# A helical minibinder against a bacterial methyltransferase domain protein

A strand tyrosine, flanked by aspartates and lying beside a short stretch of helix, marked the centre of the site on the target, a bacterial methyltransferase type 11 domain-containing protein. A 75-residue minibinder lay across it with two helices.

Target sequence: MADWARIVMNQRTDHVIRQLDHGSLDALELSGNHWSRFPWRTFRELHYPQFDICREIDHDRLYDVIFAEQVFEHLTYPYRAARNVWRMLKPGGYFVITTPFLLKIHNHPVDCSRWTPVGMLYFLEEAGFDRDATYVDSWGNRACINANYERWADYVEGLHSLENEPDFPIVVWAISQKPKV

Starting binder: MDYNRAVEEAQDRRDRLLARALSSGRGSNPAIRRILRALNRILNDYYVSGHDERTARRLIRELFILIRRGWRVLR

Predicted complex (target, then binder):
């Protein structure tokens, strides 16, 4: 059973990422391994608490792509973290970030931040990413938001709508490029 | 016209252009980069500004013109 709130976001991000020449690219995923399913040249996982993106970087290498799926809302110092992601990217590398918006507080171990699509755009720009090469999207509808008040709602095809209500995003995501120079 | 749906379709087509550029090794192609950047500026403008109907129609028309140009470059 797939999470209703993530169906469109996962489809949209997968569509782009599957087109990369994975065997020539070095990838990092923060606190997850969802993207390890592609045949990257190298793929690393760095997990909290052994690695804290708010406080440190991986000094051993730079990456072509860094993923953070549903991580940044839990960070106490997300602006420091975004700057650290930027520092670990090769010039022209990509940061792929997903976060909730109109979703109830869920501590893991804390829940600190929500960004609108506009907020995400400027958040990434402040960290040094190229605003014109930041592909920000969102998805949600009031039915999905309401269903998630009590519990995480699984998607039921034929019953649940995937129509987007732009003023009611439950998730916000971006694919953002570090400047080439 | 349902402007929200048109914007969503434009976002999807922008993503498809990016994907095509990457799969064909043209992610660094200057013409494609200019088109994708222009698409993003218009889409980001749409999020930042309130829009009357005339402005929304103009922005959506520009989005689809850029999308068509992108496909011509990548053919």
């Amino acid at each position: 059973m797939a999470d209703w709130a993530r169906i469109v976001m996962n489809q949209r991000t997968d569509h782009v990422i599957r087109q990369l020449d994975h065997g020539s690219l070095d990838a990092l995923e923060l606190s997850g391994n969802h993207w390890s399913r592609f045949p990257w040249r190298t793929f690393r996982e760095l997990h909290y608490p052994q690695f804290d993106i708010c406080r440190e970087i991986d000094h051993d290498r730079l990456y072509d792509v860094i993923f953070a799926e549903q991580v940044f809302e839990h960070l106490t110092y997300p602006y420091r973290a975004a700057r650290n992601v930027w520092r670990m990217l090769k010039p022209g590398g990509y940061f792929v970030i997903t976060t909730p918006f109109l979703l109830k507080i869920h501590n893991h171990p804390v829940d600190c931040s929500r960004w609108t699509p506009v907020g995400m755009l400027y958040f990434l720009e402040e960290a040094g990413f190229d605003r014109d090469a930041t592909y920000v999207d969102s998805w949600g509808n009031r039915a999905c938001i309401n269903a998630n008040y009590e519990r995480w709602a699984d998607y039921v095809e034929g019953l649940h709508s995937l129509e987007n209500e732009p003023d009611f995003p439950i998730v916000v995501w971006a694919i953002s490029q570090k400047p080439k120079v | 016209m349902d402007y929200n749906r048109a914007v969503e379709e434009a976002q999807d087509r922008r993503d498809r252009l990016l994907a095509r550029a990457l799969s064909s090794g043209r992610g660094s192609n200057p013409a494609i980069r200019r088109i994708l950047r222009a698409l993003n500026r218009i889409l980001n403008d749409y999020y930042v500004s309130g829009h009357d109907e005339r402005t929304a129609r103009r922005l959506i028309r520009e989005l689809f013109i850029l999308i068509r140009r992108g496909w011509r470059v990548l053919r």

All structures and outcomes here were computed, with no assay behind them. Each step applied swaps to the incumbent, the best binder so far, and was judged against it.

## The central strand and its surroundings

Step 1, D12E+N40E, ranked far lower and gave no reliable pose. Binder D12 had only grazed target R12, whereas N40, on helix 2, had hydrogen-bonded to the backbone of target D132 and rested on Y135. A glutamate there may have been repelled by the nearby aspartates, but the swaps were not separated.

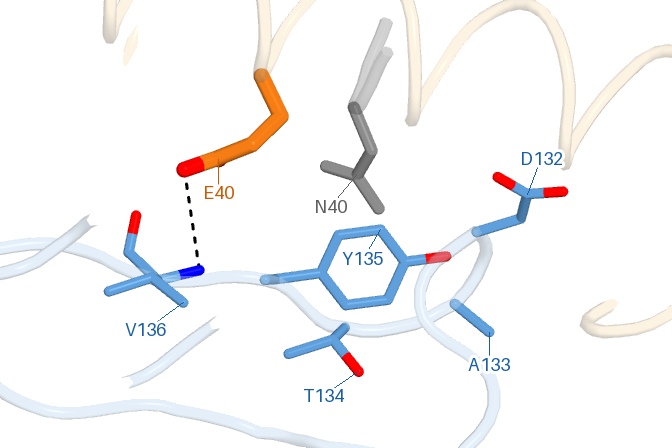
N40E beside target D132 and Y135, with the old side chain gray, the new one orange and target residues blue. Only one of the repeated predictions is pictured each time, with dashes for its possible hydrogen bonds; only those that persist from model to model count as bonds in the text.

In step 2, L22F+N44W was strongly disfavored by the calculation, which could not place the binder with confidence. L22, on helix 1, had touched target L20, and N44, on helix 2, target L121. Either aromatic replacement could have been too bulky.

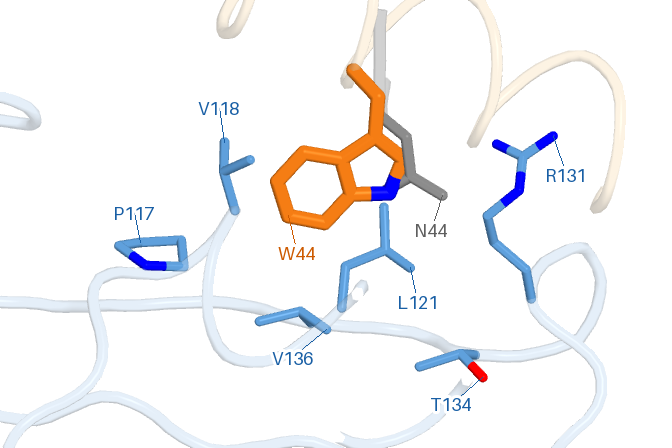
N44W near target L121, R131 and T134.

Step 3, R5F+L18P, was much less likely to bind, by the model, and its pose was uncertain. Binder R5 had formed a salt bridge with target E163, and L18 had lain against target V16 and Y135. Proline tends to break helices, making it a plausible, unproven culprit.

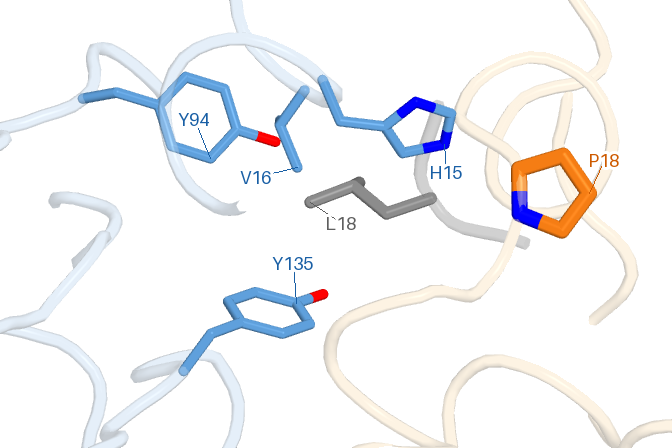
L18P, laid onto the earlier pose, near target V16 and Y135.

R5H+D15I, in step 4, was predicted to improve binding and became the incumbent. Binder H5 scarcely reached target E163. Binder D15 had paired with target R12 but sat close to the like-charged D137, whereas I15 packed on Y135. Binder Y47 and H51 gained contacts with target V136 and P166, respectively. Trading repulsion for nonpolar contact may have outweighed the lost salt bridges, though neither swap was tested alone.

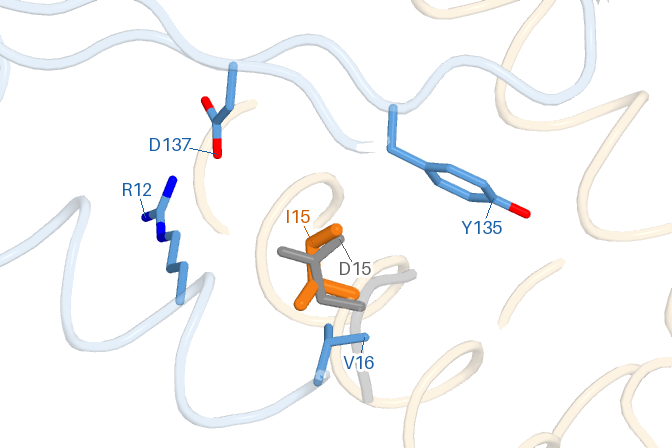
D15I among target R12, V16, Y135 and D137.

## The acidic loops and the adjacent helix

Step 5, E8Q+R37V, ranked far lower. Binder Q8 kept its contact with target N164 and added a hydrogen bond. On helix 2, V37 still touched target D132 but could not replace the arginine's salt bridges to D130 and D132, a likely cost.

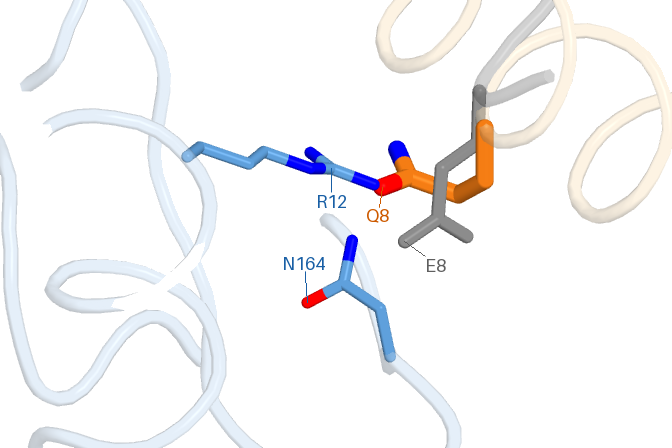
E8Q near target R12 and N164.

L36H, step 6, was expected to hurt badly. The helix 2 leucine had only brushed target D132 and Y135, and histidine made no steady contact. Binder D12 also lost a salt bridge to target R12. So light an original contact did not explain the drop, although a polar ring might have disturbed the binder's own packing.

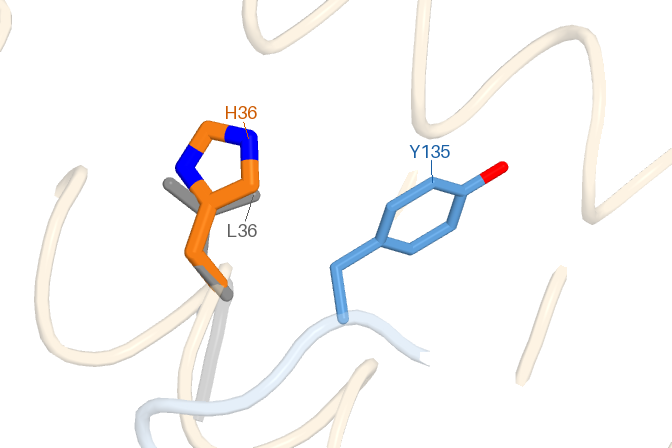
L36H near target Y135.

The calculation disfavored R37Y in step 7. Tyrosine lay against target R131 and D132, but the salt bridges disappeared, as did binder N40's backbone hydrogen bond. Both uncharged replacements for R37 had thus appeared in lower-ranked designs, suggesting that this acidic loop preferred a positive partner.

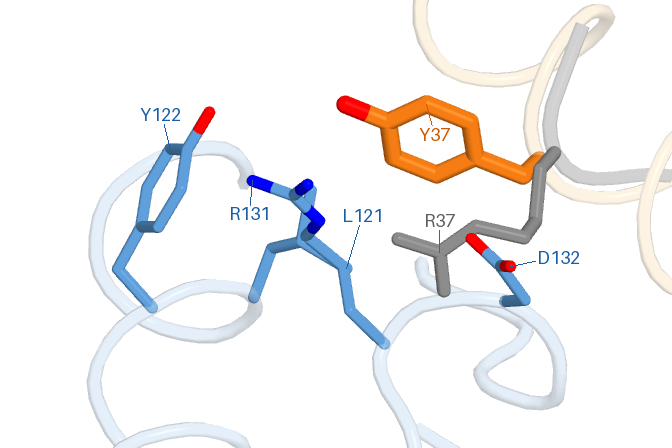
R37Y near target R131 and D132, with the old binder laid onto the new pose.

Step 8, L22K+L36M, was predicted to impair binding severely, and no dependable pose emerged. Lysine put a charge where binder L22 had met the nonpolar target L20, while methionine altered the marginal contact near Y135. Their effects could not be told apart.

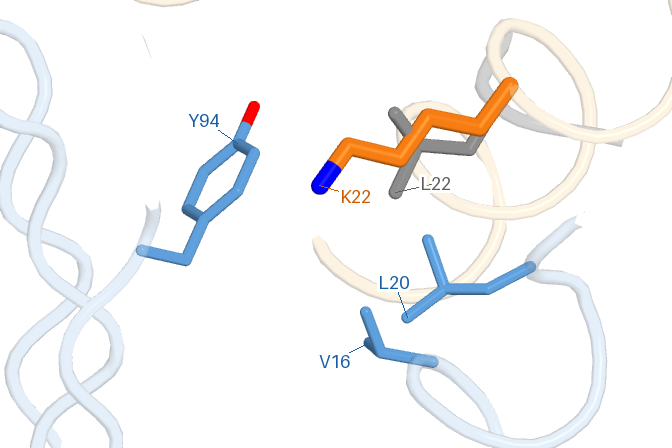
L22K, laid onto the earlier pose, near target V16, L20 and Y94.

## Helix 1 and its partners

In step 9, R16I ranked far lower. Binder R16 had rested against target H15, which isoleucine hardly reached, and binder Y47 lost touch with target V136. A branched, nonpolar side chain may have been a poor partner for this histidine.

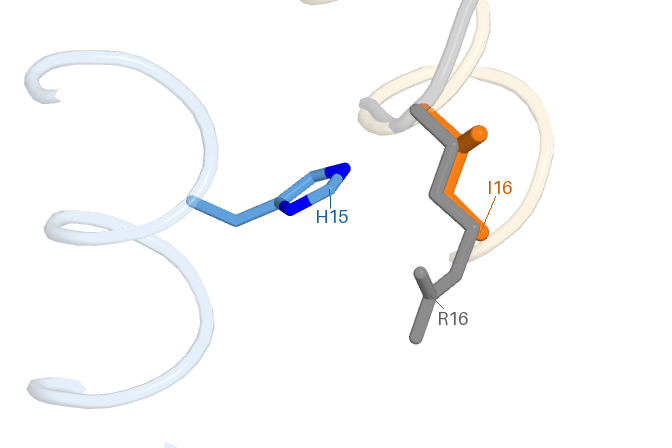
R16I beside target H15.

E8Q alone, step 10, left the ranking about level, and the incumbent stayed. Glutamine lay against target N164 as glutamate had, so the charge appeared dispensable. This pointed to R37V as the main source of the loss in step 5.

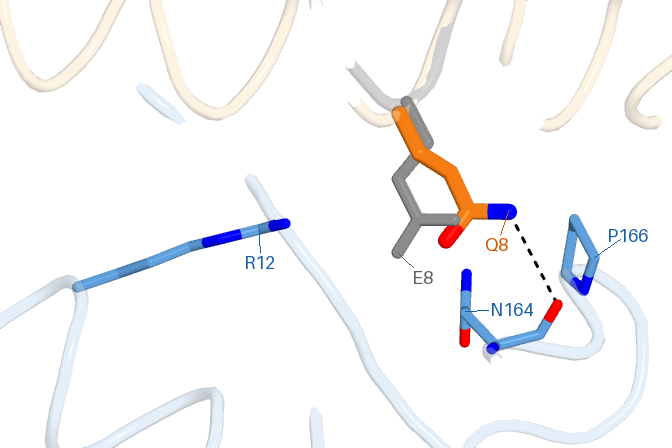
E8Q near target R12, N164 and P166.

A19L made the binder much less likely to bind, by the model, in step 11. Binder A19 had fitted against target H15 and Q19, and with leucine no trustworthy pose was found. The facing helices probably left room only for a small side chain.

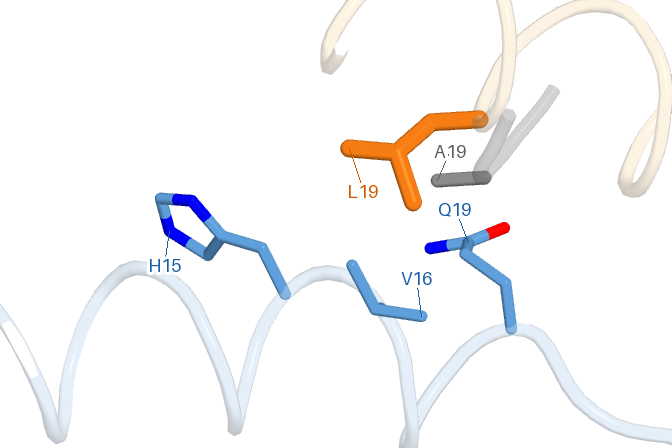
A19L facing target H15, V16 and Q19.

Step 12, Q11W, was expected to hurt. Tryptophan preserved binder Q11's hydrogen bond to target D137, packed on V136 and bonded to its backbone. However, binder R16, L18 and Y47 lost their respective contacts with target H15, V16 and V136. The rigid ring may have gained its contacts at their expense.

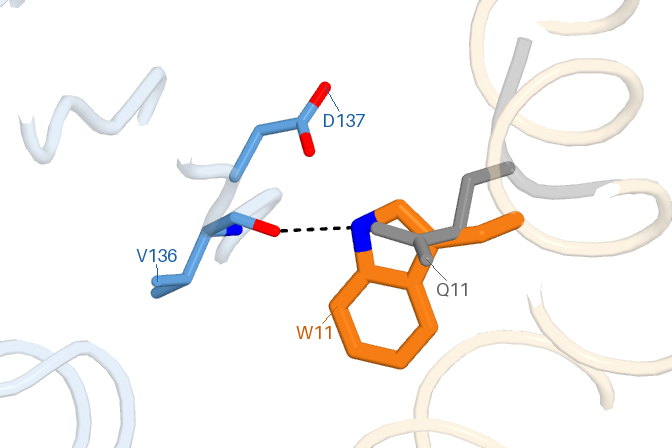
Q11W beside target V136 and D137.

Q11R ranked higher in step 13 and was carried forward. Arginine exchanged the hydrogen bond with target D137 for one to the V136 backbone. Binder N44 gained bonds to the backbone of target R131 and T134, and binder D45 a salt bridge with R131, while R14 and H51 lost backbone bonds. Tryptophan had also reached V136, so arginine's advantage perhaps lay in its flexibility and its positive charge near D137.

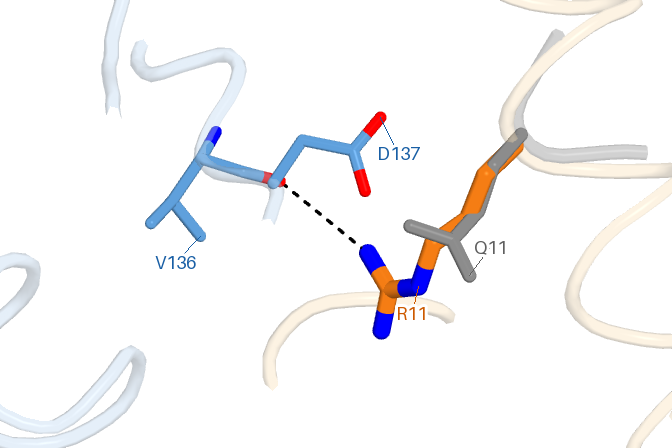
Q11R beside target V136 and D137.

The calculation favored R16D in step 14, making it the incumbent. Binder R16 by then barely met target H15, whereas aspartate hydrogen-bonded to it. Binder R11 also settled against target D137, although E8 and Y47 lost hydrogen bonds. Together with R16I, this suggested that the histidine was best met by a polar side chain, especially an acceptor.

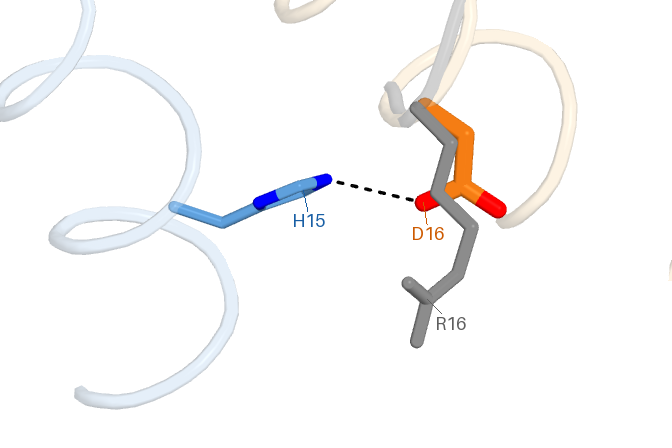
R16D beside target H15.

## Helix 2 at the strand edge

Step 15, N40Q, was strongly disfavored and yielded no credible pose. Binder N40 had bonded to the target D132 backbone while touching D132 and Y135. Glutamine offered the same amide one carbon further out, so length was probably the problem. The equally long glutamate in step 1 fitted that reading.

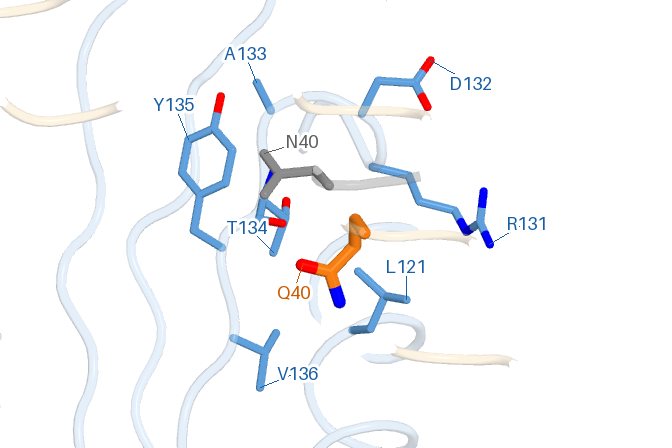
N40Q near target D132, T134 and Y135.

## The interface as a whole

The best design came from step 14 and carried R5H+Q11R+D15I+R16D. It ranked far above the start, with a confidently predicted interface.

Final binder: MDYNHAVEEARDRRIDLLARALSSGRGSNPAIRRILRALNRILNDYYVSGHDERTARRLIRELFILIRRGWRVLR

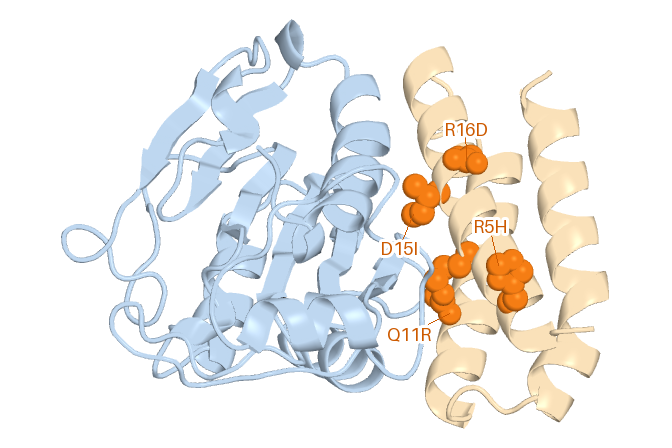
The final complex, with the target pale blue, the binder pale orange and the changed side chains as orange spheres.

The predictions favored nonpolar cover for target Y135, supplied by binder I15, L18 and L36, with L22 against target L20. Around that core they favored matched polar groups: binder R11 near target D137, D16 at target H15, R37 at target D130 and D132, and the short amide of N40 at the D132 backbone. Binder position 19 appeared to need a small residue, while position 8 accepted glutamate or glutamine.

The calculations argued against enlarging binder residues 19 or 40, removing the charge at 37, and placing tryptophan at 11, isoleucine at 16 or histidine at 36. Support for I15, and cautions against proline at 18 or bulk at 22 and 44, were less certain because they rested on paired swaps.